User: How does this 63-residue minibinder sit on its target, an F-box associated domain-containing protein from Poaceae?

Target: ARSRACRRSSCRRRSPSRRRATPAMVLINSTGAMVLQSMWLDRESGAKCYMVSARELSIAWRDTPEHWTWIPLDDSRFSESAELIWVCWLEIRGKIHSKMLSQGSTYTVYIVYKLADDSDGLNFPVNASLSVRGSVMACQVCLQRNPHMIHPEDVVLPHERVDGWMELELGEFVCEAGEDGDVSFGLSETECLNCKSGLILQGIEIRCKNQISLIKEMSFRY

Starting binder: MDYRRRFRKALREAKGDQELMYERLHEFLRLMWENGSTKREIRRFGKWMMDEVKKALAEAAAQ

The predicted pose of the binder on its target:
């Protein structure tokens, strides 16, 4: 029997809706069996944007199935997402080499996730960090809003995307000309060690800020 | 299976050794997963075990 490879790239494989779809994505396959990153260009600036899959992230306890399990989700960009069963030591880290980014662009880093119905312990602040060669930024973020709590103004809160995935800003940076090293990012809670469960992690997204956001950021508030 | 009784016994046998208590906690989570416990059961039991470790450590520090 003859199999027909998808080598022809027929018209049926044209991009989806052109109306307001995200820009075309190029999936980067860093292993033979698994897509570990995706890349696309920002529609306004043309800057390179990336998403690093949960499989490529450094996740404490990721190889112990009683703590983390790997699940397929139809609306994920990747074949597998990481579901947190239970930990006290939460640590998720990733990196991307600065040469992969567009120099001169301002980037925001987001963790992209869902919450299981029985999630717990995710409504308290955790530490987010971002490191660009010798410069470290840290802030507190909260993976879940607590409607019975007034969160401090300096705690970053999540936003639900139209596709139903949550996103939470971990930090921002400018990719300066001449940068030659890793941009490292992540979140952790390893001090209070409260029990945490029910995080469903797609990955971490590194995308550029739009021009309107940059203008607002340049305004002083003194 | 009576994991609660077994874990309390394991904590008593650890005699205030915090590293050993955490080691036992992880062993029980693995055992539950291997024996087909649900995600919900593991989440609940993990929380209970951590509370028991905290109590056992507080008791050892008070001696």
């Amino acid at each position: 029997a003859r199999s027909r490879a998808c080598r022809r790239s027929s018209c049926r494989r044209r991009s989806p809706s052109r109306r307001r779809a995200t820009p075309a994505m190029v999936l980067i396959n860093s292993t033979g069996a698994m897509v570990l990153q995706s890349m696309w260009l920002d529609r306004e600036s043309g800057a390179k944007c990336y998403m690093v899959s949960a499989r490529e992230l450094s996740i404490a306890w990721r190889d112990t199935p009683e703590h983390w399990t790997w699940i397929p989700l139809d609306d994920s960009r990747f074949s597998e997402s990481a579901e947190l069963i239970w930990v006290c030591w939460l640590e998720i880290r990733g990196k991307i080499h600065s040469k992969m980014l567009s120099q001169g662009s301002t980037y925001t880093v987001y963790i992209v996730y869902k919450l299981a119905d029985d999630s717990d312990g995710l409504n308290f602040p955790v530490n987010a960090s971002l490191s660009v060669r010798g410069s470290v930024m840290a802030c507190q973020v909260c993976l879940q809003r607590n409607p019975h709590m007034i969160h401090p103004e300096d705690v970053v809160l999540p936003h639900e995307r139209v596709d139903g995935w949550m996103e939470l800003e971990l930090g921002e940076f400018v990719c300066e000309a001449g940068e030659d090293g890793d941009v490292s990012f992540g979140l952790s809670e390893t001090e209070c060690l409260n029990c945490k469960s029910g995080l469903i992690l797609q990955g971490i997204e590194i995308r550029c800020k739009n021009q309107i956001s940059l203008i607002k950021e340049m305004s002083f508030r003194y | 299976m009576d994991y609660r009784r077994r874990f309390r016994k394991a904590l008593r046998e650890a005699k205030g050794d915090q590293e050993l208590m955490y080691e036992r906690l992880h062993e029980f989570l693995r055992l539950m997963w291997e024996n087909g416990s649900t995600k919900r059961e593991i989440r609940r039991f993990g929380k209970w075990m951590m509370d028991e470790v905290k109590k056992a450590l507080a008791e050892a520090a008070a001696q």

Reply: The structures and outcomes here all come from calculation, not experiment. On binder helix 2, Leu25 and Leu29 rest on target Trp86, His26 meets Trp61, Trp33 covers Pro65 and Glu66, and Arg30 pairs with Glu66. On helix 3, Lys39, Arg43 and Lys47 face the target's acidic Glu83, Asp118 and Asp120, while Ile42 lies against Ile85 and Met50 against Trp86, Cys88 and Cys195. This design is the first baseline.

User: What does the binder mutation R43M do?

Reply: It is predicted to bind far worse. Arg43 forms salt bridges with target Glu83 and Asp118 and hydrogen bonds to the backbone of Leu84 and Ile85. Methionine can do neither, and the variant has no reliable pose.

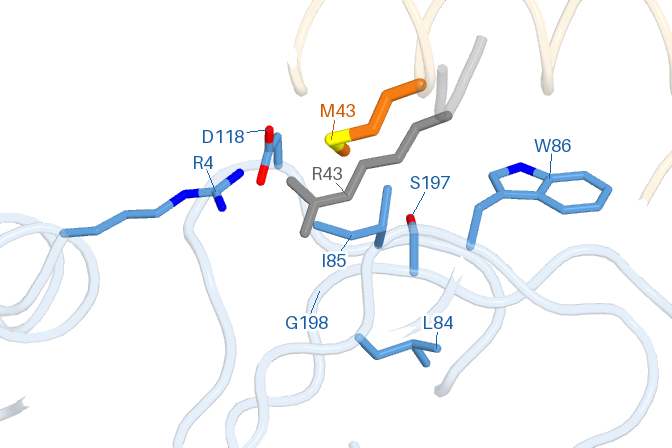
R43M, with the old side chain gray, the new one orange, and target residues including Leu84, Ile85 and Asp118 blue. These views use one predicted model apiece and draw its polar contacts as dashes; the description keeps to bonds found in a majority of the models.

User: And R43Y?

Reply: This is a much poorer predicted binder, with uncertain placement. Tyrosine's hydroxyl can form hydrogen bonds, but probably cannot replace a positive charge between two target acids.

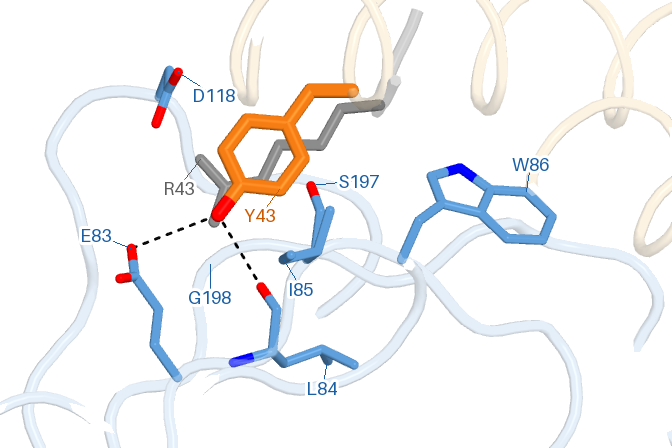
R43Y near target Glu83, Ile85 and Asp118.

User: What about R43W?

Reply: The calculation strongly disfavors it and yields no trustworthy pose. A bulky, neutral indole presumably suits arginine's polar site poorly.

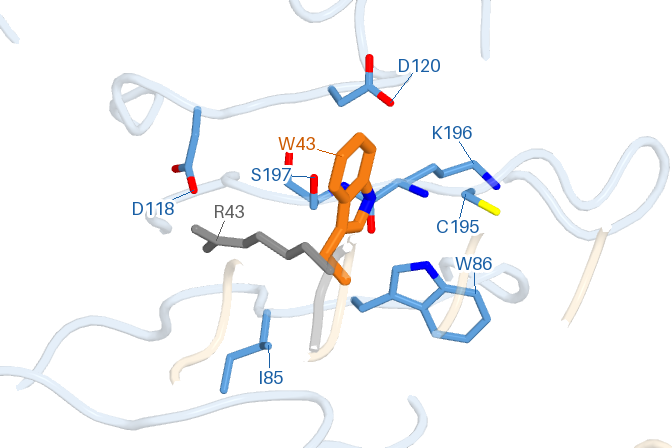
R43W, overlaid on the baseline pose, near target Ile85, Trp86 and Asp118.

User: How does W33Y fare?

Reply: It is a better predicted binder and becomes the baseline. Tyr33 lies against target Pro65 and Glu66, just as tryptophan does. The smaller ring may fit this loop more comfortably, but the contacts alone do not explain the gain.

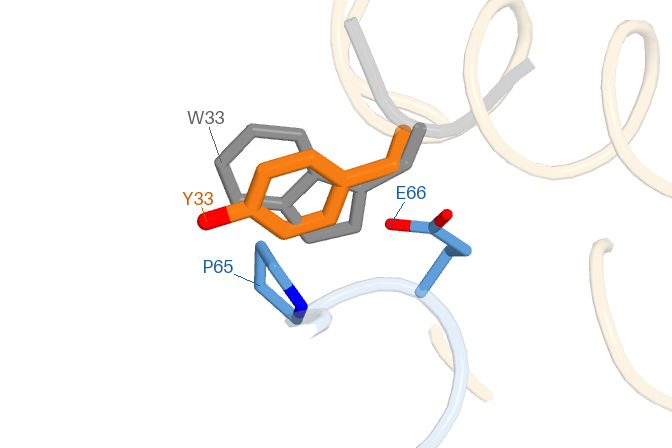
W33Y beside target Pro65 and Glu66.

User: What happens with R43N?

Reply: Predicted binding is far worse, and the binder cannot be placed with confidence. Asparagine is polar but short and neutral, so it likely cannot span target Glu83 and Asp118 as arginine does.

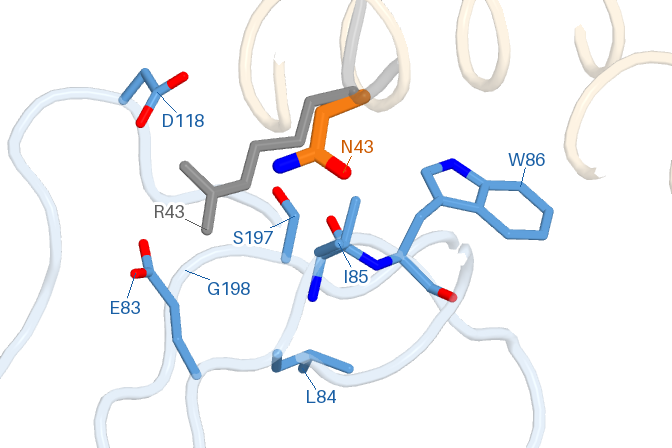
R43N, overlaid on the baseline pose, near target Glu83, Leu84 and Asp118.

User: What does K39R do?

Reply: The mutation is predicted to be strongly deleterious. Lys39 rests on target Ile85 and forms a salt bridge with Glu83. Arginine keeps the charge, so its broader tip may be the difficulty, though there is no dependable pose to check.

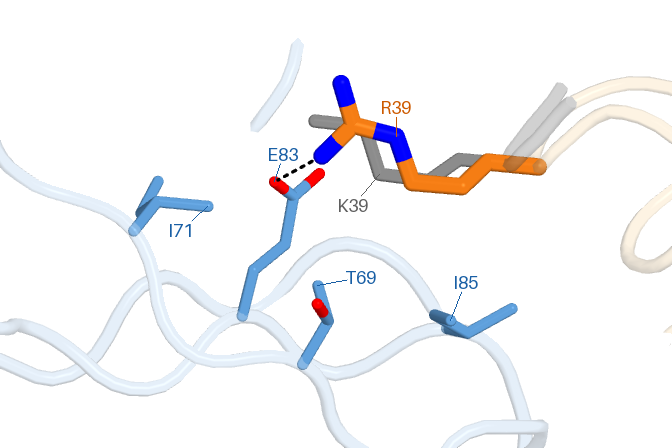
K39R near target Thr69, Ile71, Glu83 and Ile85.

User: And M49A?

Reply: The calculation favors it, so Ala49 joins Tyr33 in the baseline. Neither side chain at this helix 3 position touches the target consistently, leaving the gain unexplained by contacts. Alanine's preference for helices is one possible reason.

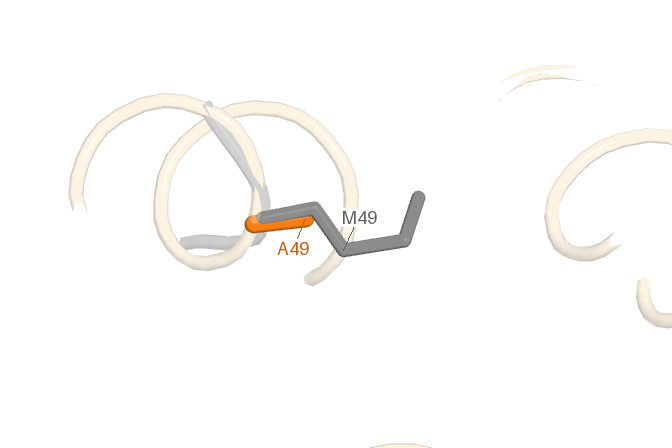
M49A, with the old binder overlaid on the new pose and no target residue close enough to draw.

User: How about M50I?

Reply: This variant is predicted to bind worse, so Met50 stays. Isoleucine keeps target Cys88 and Cys195 but loses Trp86, perhaps because its branched chain has less reach. The pose shifts and binder Lys54 meets target Leu193, apparently without making up the loss.

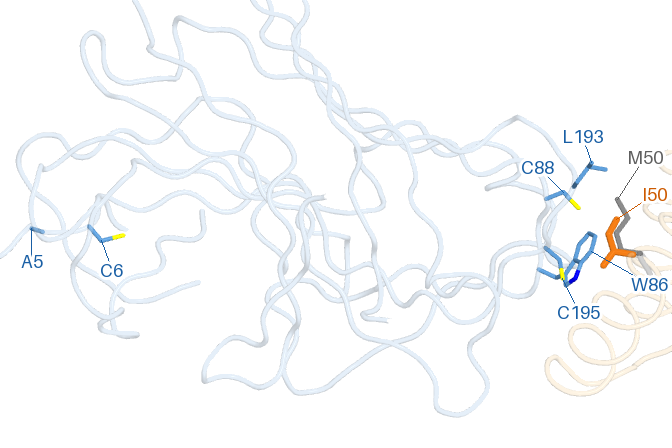
M50I among target Trp86, Cys88, Leu193 and Cys195.

User: What is the effect of R30K?

Reply: It makes a far poorer predicted binder. Lysine still touches target Glu66 but lacks arginine's salt bridge. Binder Leu29 also loses Glu66, while Tyr22 gains target Leu193. Arginine's longer reach probably helps hold the Glu66 loop.

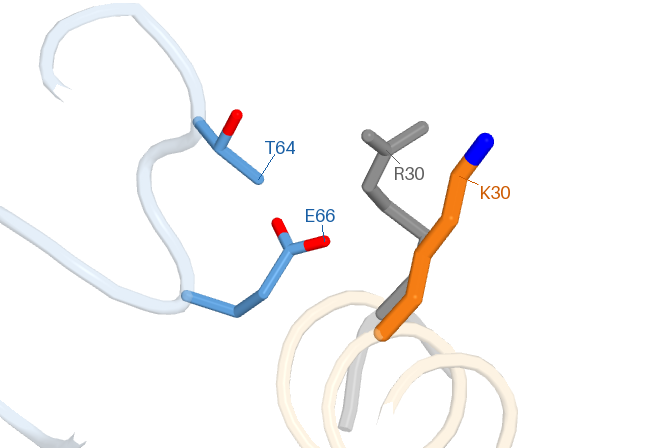
R30K beside target Thr64 and Glu66.

User: And A62V?

Reply: It is predicted to be neutral and is not carried forward. At this end of helix 3, neither alanine nor valine makes lasting contact with the target.

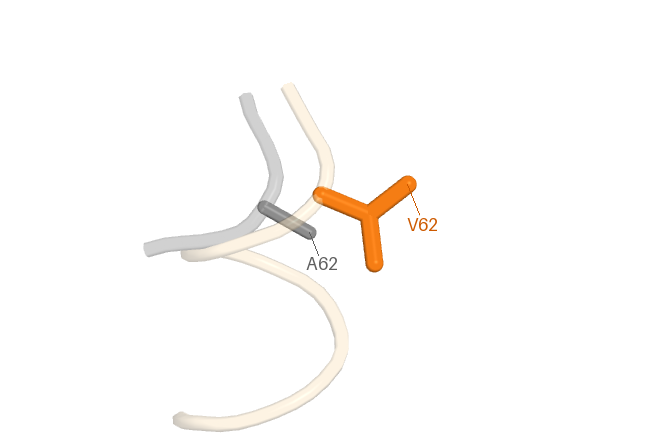
A62V, with no target residue close enough to draw.

User: What does K39R do with Ala49 present?

Reply: It is again strongly disfavored by the calculation. Lysine's defined position against target Glu83 and Ile85 gives way to an uncertain pose, suggesting that shape matters here as well as charge.

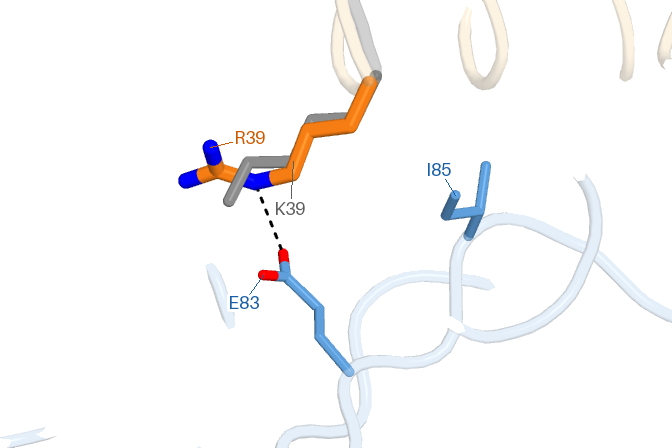
K39R beside target Glu83 and Ile85.

User: How does Y22I fare?

Reply: It is predicted to bind better and enters the baseline. On helix 2, Tyr22 leans on target Cys6, whereas Ile22 only grazes Cys192 and Leu193. The binder shifts, bringing its Met50, Lys54 and Leu57 against target Leu193, although Met50 leaves target Cys88 and His26 loses a hydrogen bond to target His67. The benefit may come from this new packing around Leu193 more than from isoleucine's own contacts.

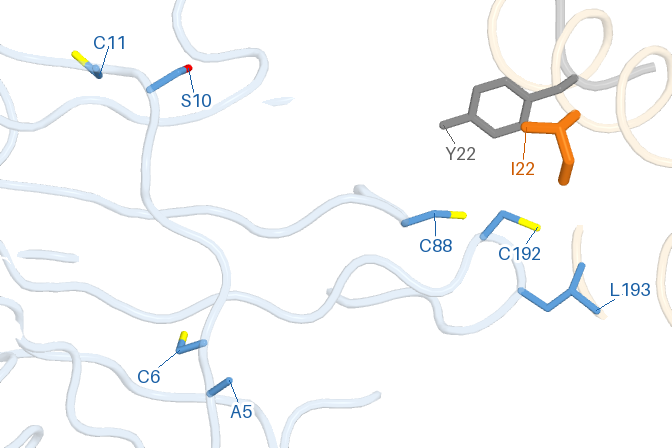
Y22I near target Cys6, Cys192 and Leu193.

User: What about R43K?

Reply: The prediction is much worse binding. Lysine keeps the salt bridges to target Glu83 and Asp118 and still touches Ile85 and Ser197. However, the backbone hydrogen bonds to Leu84 and Ile85 disappear, and binder positions 39 and 43 no longer pack against Glu83. Charge alone seems insufficient without the additional hydrogen bonding of arginine's guanidinium group.

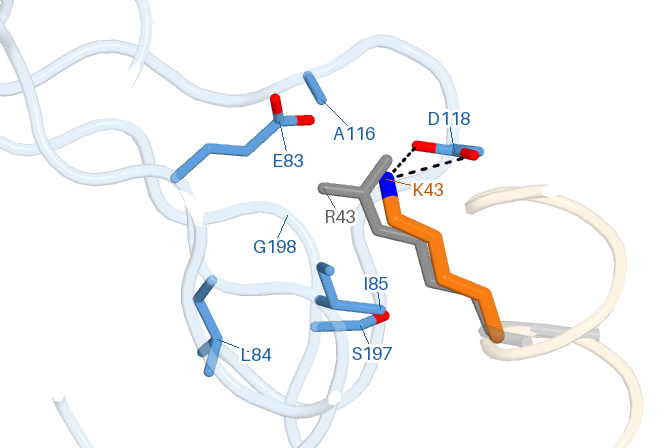
R43K among target Glu83, Leu84, Ile85 and Asp118.

User: And R43M on this baseline?

Reply: It is predicted to be highly deleterious here too, with no well-defined pose. Methionine can mimic arginine's greasy stem, but the missing salt bridges and backbone hydrogen bonds probably matter more.

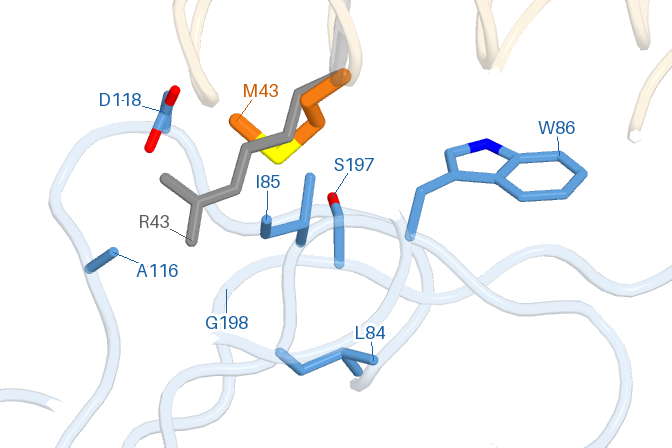
R43M, overlaid on the baseline pose, near target Leu84, Ile85 and Asp118.

User: What does R43F do?

Reply: This variant is predicted to bind far worse, and its placement is unreliable. Phenylalanine offers no charge or side-chain hydrogen bond donor, likely leaving arginine's polar partners unsatisfied.

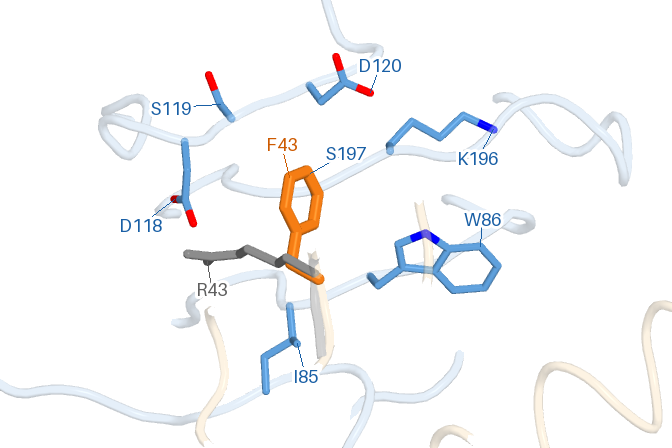
R43F, overlaid on the baseline pose, near target Ile85, Trp86 and Asp118.

User: Which design ranks highest overall?

Reply: The W33Y/M49A/Y22I variant, a far better predicted binder than the start, with a confidently modelled interface.

Its sequence: MDYRRRFRKALREAKGDQELMIERLHEFLRLMYENGSTKREIRRFGKWAMDEVKKALAEAAAQ

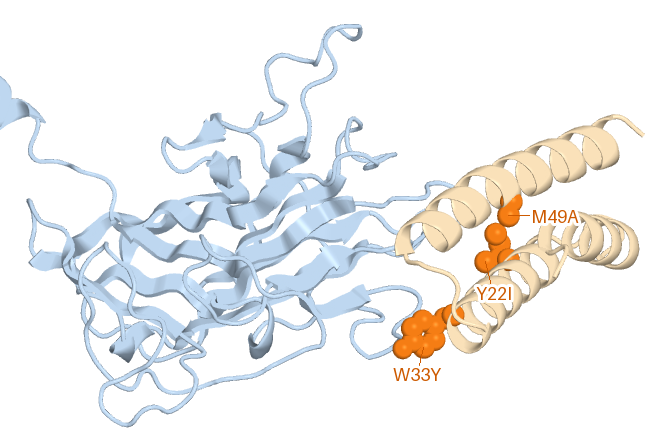
The final complex, with the target pale blue, the binder pale orange and the W33Y/M49A/Y22I side chains as orange spheres.

User: What does this target want from a binder?

Reply: The predictions favor particular basic side chains against its acids: Arg43 linking target Glu83, Asp118 and the nearby backbone, Lys39 at Glu83, and Arg30 at Glu66. Binder Arg40 and Lys47 also pair with Asp118 and Asp120, though no variant tests them.

For packing, they favor Tyr33 on target Pro65 and Glu66, and a long, flexible Met50 reaching Trp86, Leu193 and Cys195. Binder Leu25, Leu29, Ile42 and Leu57 add hydrophobic contacts, also untested. The smaller Ile22 and Ala49 are preferred despite little or no direct contact.

They argue against neutral replacements for Arg43, isoleucine at position 50, and exchanging lysine and arginine at positions 30, 39 or 43, where keeping the charge does not preserve predicted binding.